Sequence changes in a minibinder modelled against an excisionase family protein

The target was an excisionase family DNA binding protein from Nonomuraea rubra, possibly a single domain of it. The site comprised a stretch of helix and loop, a neighbouring pair of strands with the turn between them, and several nearby charged residues. The binder, 81 residues long, faced this surface with its first two helices.

Target sequence: MQTEEPITSVGRTETVACAACVGARFMSVGEAETVLGASKEYLYSGLRNGKFPGTSYGRARVILRSFVEEFVAQVETGRRIEFEEFAAEWRNSLEAAS

Starting binder sequence: SLERELERRAKRRLAADLLPFFRQKLANVRAAGAANASEDTRQEGRDQIEAMRVMIRDFPGTDLAREAREIRREHIRAFLQ

Predicted complex (target, then binder):
């Protein structure tokens, strides 16, 4: 399924990734709720408890966009994994790299 | 203490990383028409306004605080009219 945008855009990799990186490093809890089908309360709790990669400043809470998008990508390839299990893998990979 | 200084530097970096995200969220709301924003979107905007107030308080006199003040003013115009 090829798009019409050969140039800069295109659901292609490079240009979309750059634009997303500049303004979209984070995802709001509301957006994540829509993407994941998870409740806001579940997401807030996981952010508060350090289960999900993300952060808060004052009352603004955000989740790392790449974390959510990678989970979705893995589920789309047929992997059977729970979101909390994926989050644990994510945390473990960060610790191993450090 | 060293612990407090490391925490302060991390918090400043976090704020610097969040400001572009807040700016992009405002741009998205304006493009869709602020009058069309859901109550959840408006509440997120209010939370971001408060977060930027805290950034200004935490890092007075910095370029970070100056940028936060600018973005916060634009948020207020869009979300609290």
């Amino acid at each position: 399924m090829q798009t019409e945008e050969p140039i800069t855009s295109v659901g292609r990799t490079e240009t979309v990734a750059c634009a997303a990186c500049v303004g979209a490093r984070f995802m709001s809890v509301g957006e994540a709720e829509t993407v994941l089908g998870a409740s806001k309360e579940y997401l807030y709790s996981g952010l508060r408890n350090g289960k999900f990669p993300g952060t808060s400043y004052g009352r603004a809470r955000v989740i790392l966009r790449s974390f959510v998008e990678e989970f979705v990508a893995q589920v789309e390839t047929g992997r059977r994994i729970e979101f909390e299990e994926f989050a644990a893998e994510w945390r473990n990979s960060l610790e191993a790299a450090s | 203490s060293l612990e407090r200084e490391l925490e302060r530097r991390a918090k400043r970096r976090l704020a610097a990383d969040l400001l572009p995200f807040f700016r992009q969220k405002l741009a998205n709301v304006r493009a869709a028409g602020a009058a069309n924003a859901s109550e959840d979107t408006r509440q997120e905007g209010r939370d971001q306004i408060e977060a930027m107030r805290v950034m200004i308080r935490d890092f007075p006199g910095t370029d970070l605080a100056r940028e936060a003040r600018e973005i916060r003013r634009e948020h207020i115009r869009a979300f609290l009219q």

All structures and binding outcomes here came from calculation, and none from experiment. Each round applied a set of swaps to the parent sequence, meaning the best binder found up to that point, and was compared with it. Swaps always refer to binder residues.

1. A15->G/Q24->M/M55->A made predicted binding much weaker. Binder A15 and M55 had both rested against target Y57, whereas Q24 had only grazed target G23. The variant could not be placed reliably. Shortening two side chains around one aromatic ring may have removed its support, and glycine also tends to loosen a helix.

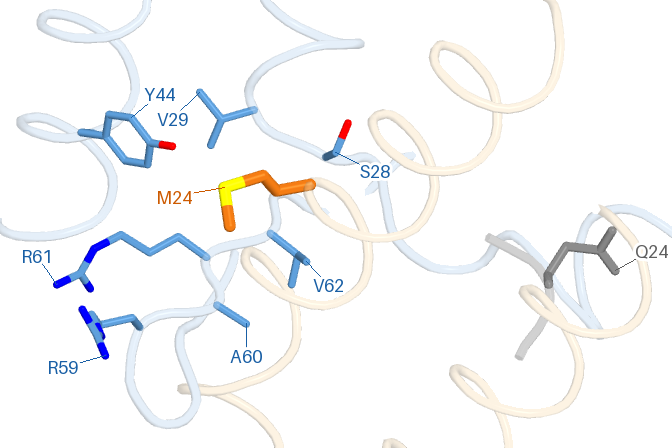
Q24->M overlaid on the parent pose near target S28, A60 and V62, with the old side chain gray, the new one orange and target residues blue. Here and below, any dashes link polar atoms that lie close in one sampled model; the description keeps to bonds found in a majority of the models.

2. D47->N/A51->F/F59->L was strongly disfavored by the calculation, which found no dependable binding mode. In the parent sequence, D47 lay against target R59, A51 packed on target Y57, and binder F59 only brushed that ring. A phenyl group may have been too large for the alanine's space, while asparagine gave up a negative charge beside an arginine.

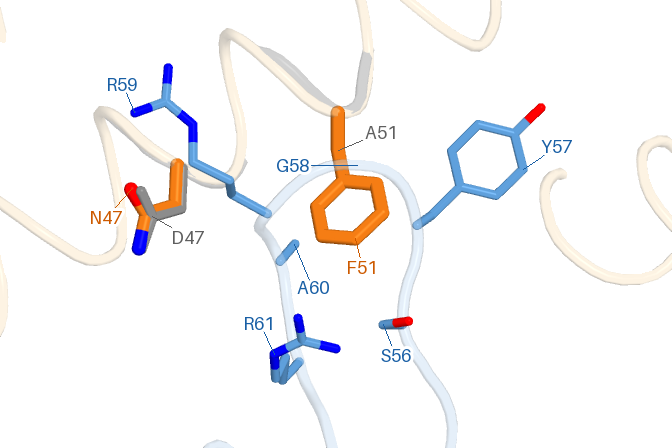
D47->N and A51->F overlaid on the parent pose, with target Y57, R59 and A60.

3. Q24->L/E44->V/E50->N was far inferior by the score. Binder E44 and E50 had hydrogen-bonded to the backbone of target G30 and R59, respectively; Q24 had made little contact. Valine cannot form such a bond and asparagine has a shorter reach, which could explain why no convincing complex emerged.

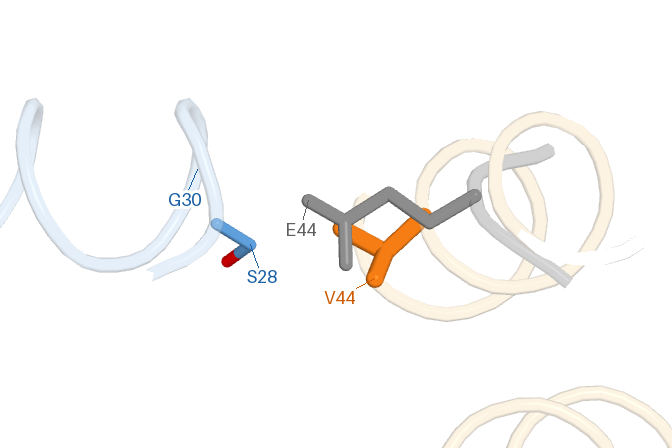
E44->V overlaid on the parent pose beside target S28 and G30.

4. D47->L/V54->I/D58->N was predicted to be highly deleterious, and the binder's placement became uncertain. Binder V54 had packed on target Y57, D58 had hydrogen-bonded to it, and D47 had met target R59. The swaps removed two carboxylates and added bulk beside the tyrosine, any of which might have mattered.

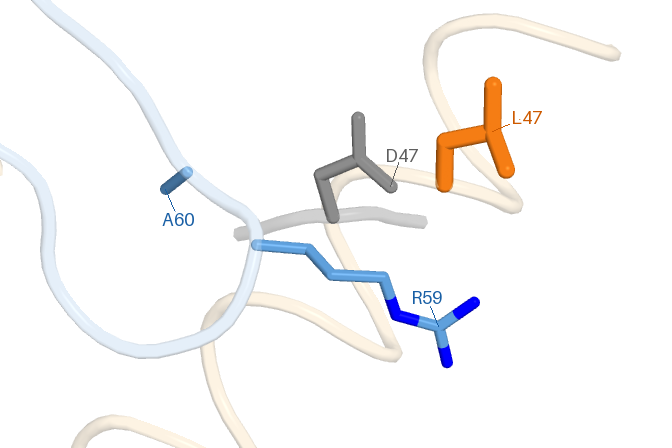
D47->L overlaid on the parent pose next to target R59 and A60.

5. A34->P/Q48->Y/D63->P was expected to enhance affinity greatly, and this variant became the parent sequence. Binder Q48 had scarcely reached target A60, but Y48 packed against it, plausibly because a broad ring covers a small nonpolar residue well. Neither proline, one in a loop and one in the third helix, made steady target contact, though they may have stiffened the binder. Elsewhere, binder K25 gained a salt bridge to target E31 while approaching the like-charged target R65, and binder L18 lost contact with target V62. The benefit could not be assigned to one swap.

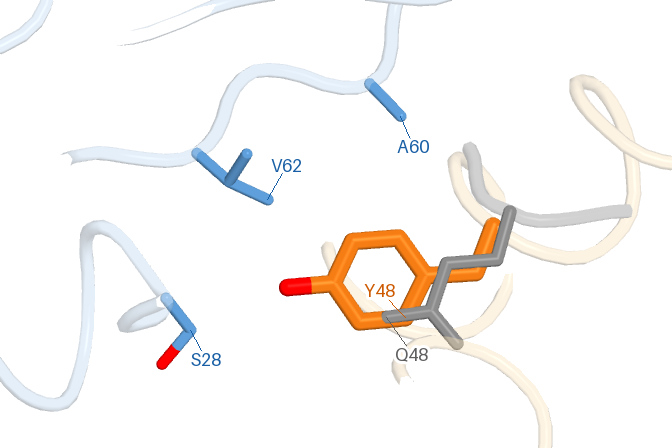
Q48->Y with target S28, A60 and V62.

6. With K11->Y/D40->Y/D47->N, predicted binding was far weaker. Binder Y11 kept the packing on target Y57 and added a hydrogen bond, and N47 still touched target R59 and A60. Binder Y40, however, merely packed on target K40, where the aspartate had formed a salt bridge despite lying near target E33. Binder L14 also lost target Y57, and D17 lost target F26. The new hydrogen bond apparently did not offset the lost charges and packing.

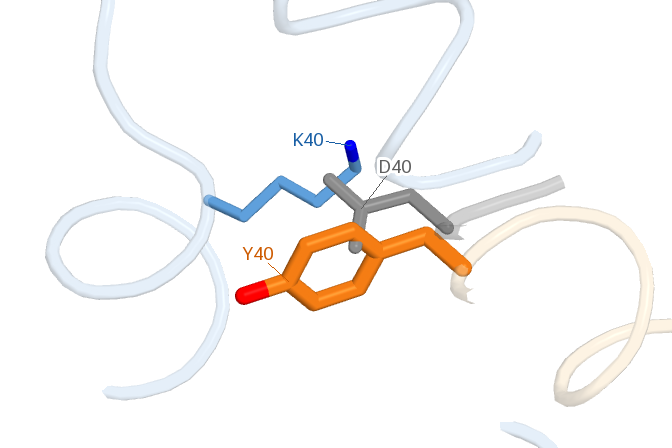
D40->Y beside target K40.

7. The calculation heavily disfavored K11->R/F22->Q/F59->Y and gave no trustworthy pose. Binder K11 and F59 had lain at target Y57, the latter only marginally, and both swaps were conservative. Binder F22 had covered target A60, so exchanging its ring for a polar amide was the likelier, though unproven, cause.

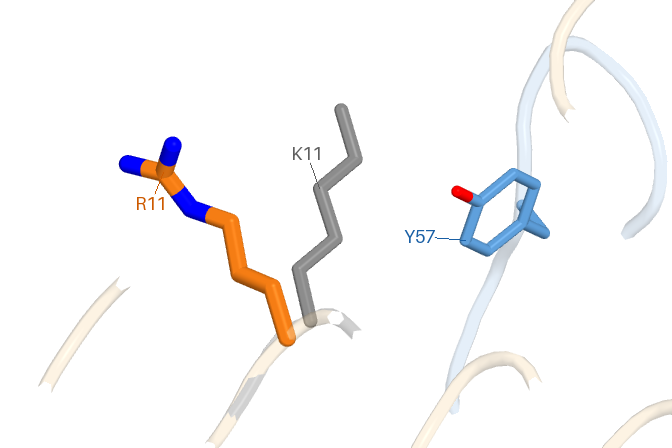
K11->R overlaid on the parent pose beside target Y57.

8. F21->R/Q24->Y/D47->L was expected to reduce affinity sharply. Binder F21 had nestled among target G23, F26, M27, S28 and V62, a largely nonpolar patch ill suited to a charged arginine. Leucine again removed the acid beside target R59, while Q24 had no steady contact to lose. The modelled complex was too uncertain to interpret.

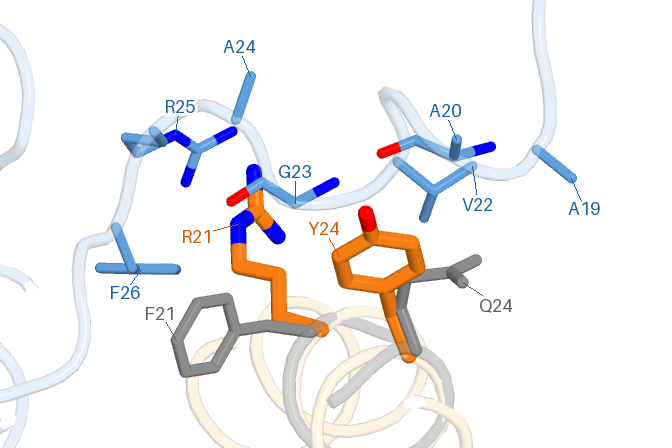
F21->R and Q24->Y overlaid on the parent pose, with target V22, G23, A24, R25 and F26.

9. D17->Y/L18->F/D58->R proved markedly inferior by the score. The binder shifted, with Y17 packing on target V10, V22 and F26, and F18 adding target V22 and V62 to the leucine's contacts. Binder A15, F21 and F22 also gained contacts. In exchange, the salt bridge from D17 to target R25 and the hydrogen bond from D58 to target Y57 disappeared, and binder K11 and L14 came away from the target strand. The larger rings may have displaced the first helix from a better position.

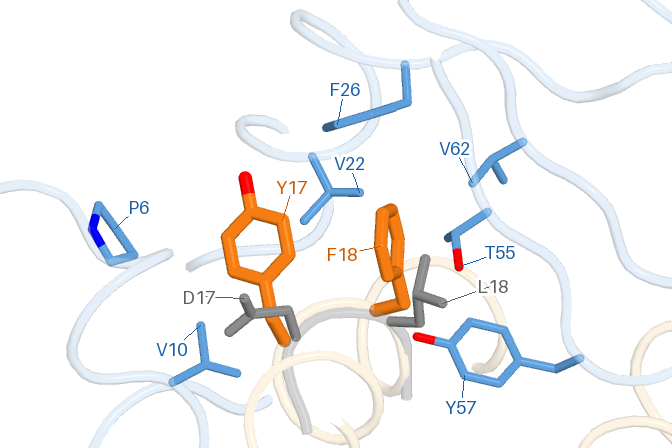
L18->F and D17->Y, with the old binder overlaid on the new pose, near target V10, V22, F26, Y57 and V62.

10. For F22->W/D47->I/A51->Y, the predicted effect was severely deleterious, with no well-defined complex. Binder F22 and D47 had both touched target A60, D47 had also met target R59, and A51 had sat against target Y57. As in round 2, an aromatic at binder position 51 accompanied loss of the D47 charge, so crowding and electrostatics could not be separated.

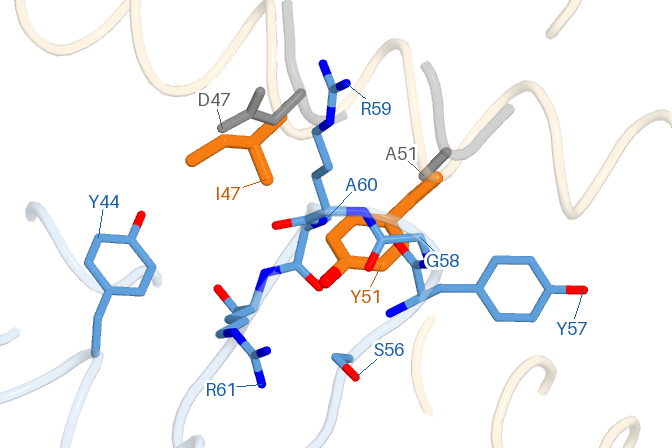
A51->Y and D47->I overlaid on the parent pose, with target Y57, R59 and A60.

11. After L14->E/D17->S/K25->P, predicted binding was much weaker and the docking unreliable. Binder L14 had packed on target T55 and Y57, a surface presumably less suited to a carboxylate. Binder D17 and K25 had formed salt bridges with target R25 and E31, which neither replacement could keep. Proline may also have disrupted the first helix.

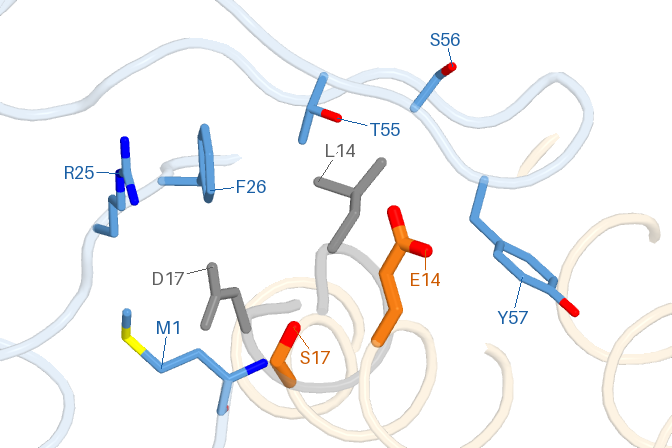
L14->E and D17->S with target R25, F26, T55 and Y57.

12. F21->L/F22->W/F59->K fell far below the parent sequence by the score and yielded no credible pose. Leucine offered less surface than binder F21 to the patch around target F26 and V62, while tryptophan needed more room than F22 over target A60. Lysine replaced a ring at the fringe of target Y57. Hydrophobic character alone may not have sufficed at the paired phenylalanines.

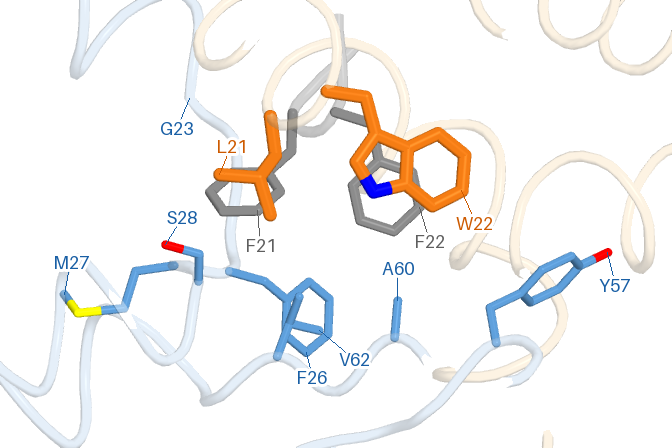
F21->L and F22->W with target F26, M27, S28, A60 and V62.

13. K11->Q/D17->E/A51->E was predicted to reduce affinity substantially, and the binder found no settled position. Binder K11 and A51 had flanked target Y57. Glutamate preserved the charge that D17 had presented to target R25, but at binder position 51 it put a larger, charged group where a methyl had fitted, making that swap the stronger suspect.

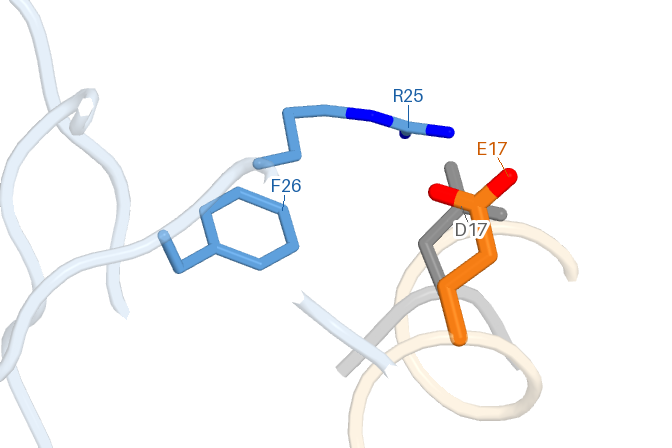
D17->E overlaid on the parent pose beside target R25 and F26.

14. D17->R/L18->Y/Q24->L was strongly disfavored by the calculation. Binder D17 had paired with target R25, which an arginine would be expected to repel. Binder L18 had fitted among target F26, T55 and Y57, where tyrosine may have been too bulky; Q24 had lacked steady contact. No reliable structure was available to test these ideas.

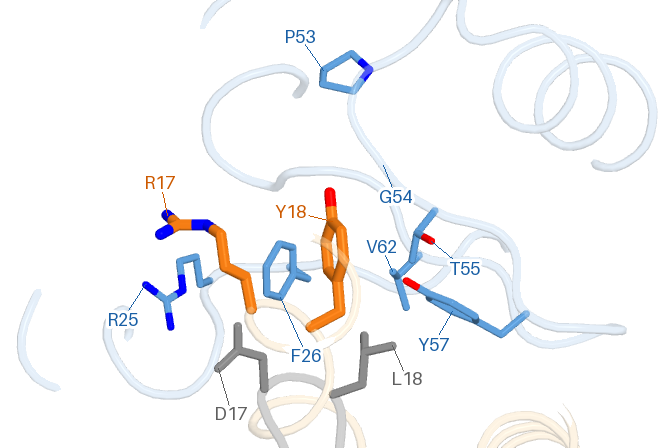
L18->Y and D17->R with target R25, F26, T55, Y57 and V62.

15. The score placed K11->E/L14->I/A15->L as greatly inferior. Binder L15 still packed on target Y57, but E11 hardly reached it, I14 retained only target T55, and L18 exchanged Y57 for target V62. Three binder positions thus loosened their hold on one ring, perhaps because the larger residue at position 15 held the helix away.

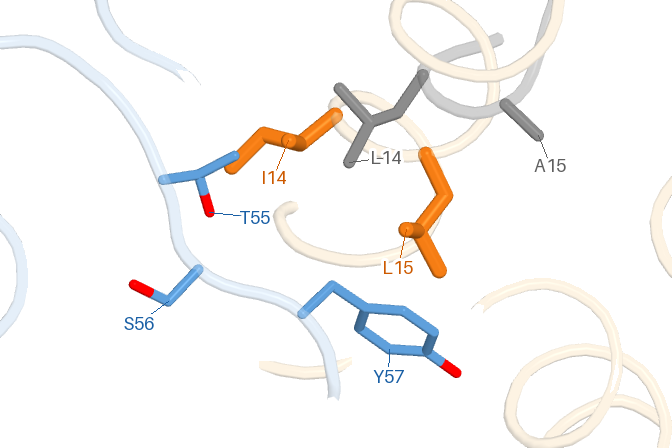
L14->I and A15->L with target T55, S56 and Y57.

16. F21->Y/A51->L/V54->L gave far weaker predicted binding, without a dependable pose. Tyrosine added a hydroxyl where binder F21 had met the patch around target F26. Binder A51 and V54 had both packed on target Y57, and two leucines may have overfilled that space, consistent with the earlier enlargements at these positions.

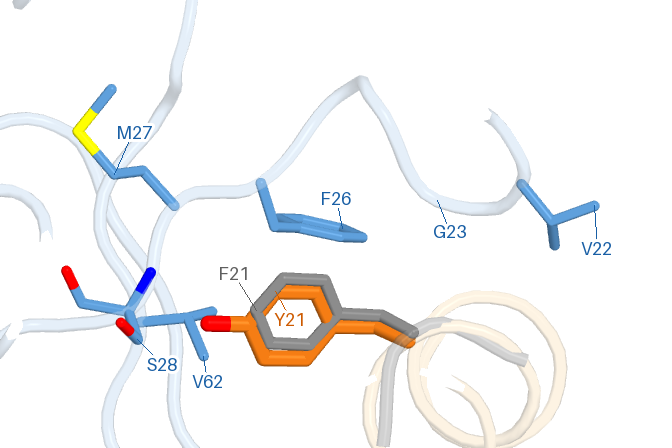
F21->Y overlaid on the parent pose, with target G23, F26, M27, S28 and V62.

17. K25->E/N28->K/V54->A was predicted to be beneficial and was adopted as the parent sequence. Binder K28, replacing an asparagine without steady contact, took over the salt bridge to target E31 and also lay near target R65. Binder A54 still packed on target Y57, suggesting that a small side chain was enough. However, binder E25 now sat near the like-charged target E31, and D17 lost its packing on target F26, so the contacts explained the gain only in part.

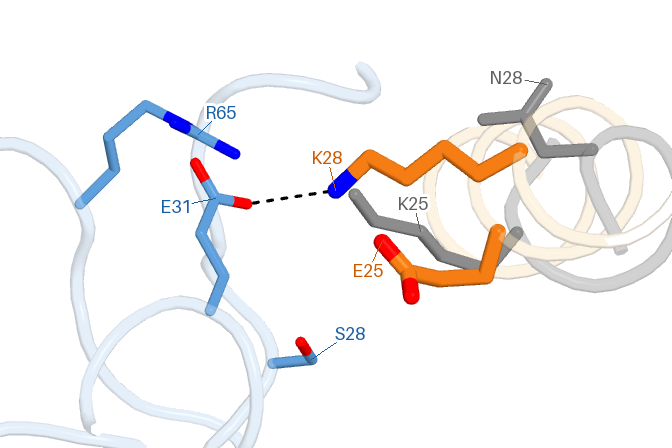
K25->E and N28->K with target S28, E31 and R65.

18. K11->I/D17->Q/E25->Q was predicted to be neutral, and the parent sequence was retained. Binder I11 packed on target Y57 as lysine had. Q17 traded the salt bridge with target R25 for packing on target V22 and F26. Q25 removed the like-charge pairing with target E31 and only grazed target S28, but binder K28 lost its bridge to E31 and L18 lost target Y57. Gains and losses may have cancelled.

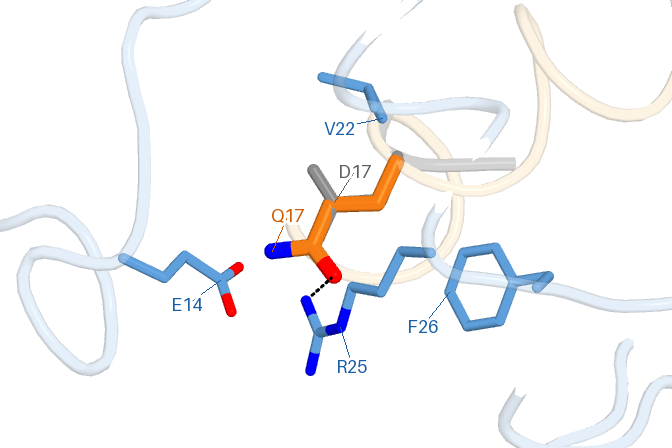
D17->Q, with the old binder overlaid on the new pose, near target V22, R25 and F26.

The best design was that of round 17, which carried K25->E/N28->K/A34->P/Q48->Y/V54->A/D63->P. It was far superior to the starting binder by the score, and its interface was modelled with confidence.

Final binder sequence: SLERELERRAKRRLAADLLPFFRQELAKVRAAGPANASEDTRQEGRDYIEAMRAMIRDFPGTPLAREAREIRREHIRAFLQ

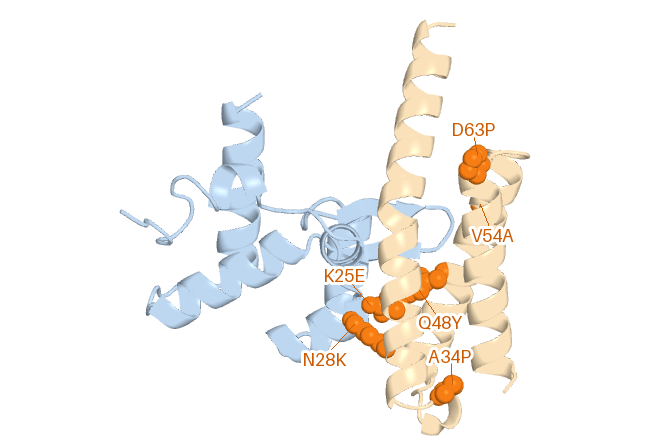
The final complex, with the target pale blue, the binder pale orange and side chains that differ from the start as orange spheres.

Because swaps were always made together, the preferences at single positions remained inferences. The predictions favored enclosing target Y57 with binder K11, L14, A15, L18, A51, A54 and M55, with D58 supplying a hydrogen bond. Alanine suited binder positions 15, 51 and 54, while position 11 also accommodated isoleucine. Binder F21 covered the patch formed by target F26, M27, S28 and V62, and F22 and Y48 covered target A60.

Around this core, the calculation favored complementary charges: binder D47 against target R59, K28 against target E31, and E44 against target K40 and the backbone of target G30. Binder D17 paired with target R25, although glutamine appeared tolerable there. The changes to avoid, by these predictions, were added bulk at binder positions 15, 18, 51 and 54, replacement of F21 or F22, and loss of the acids at positions 47 and 58.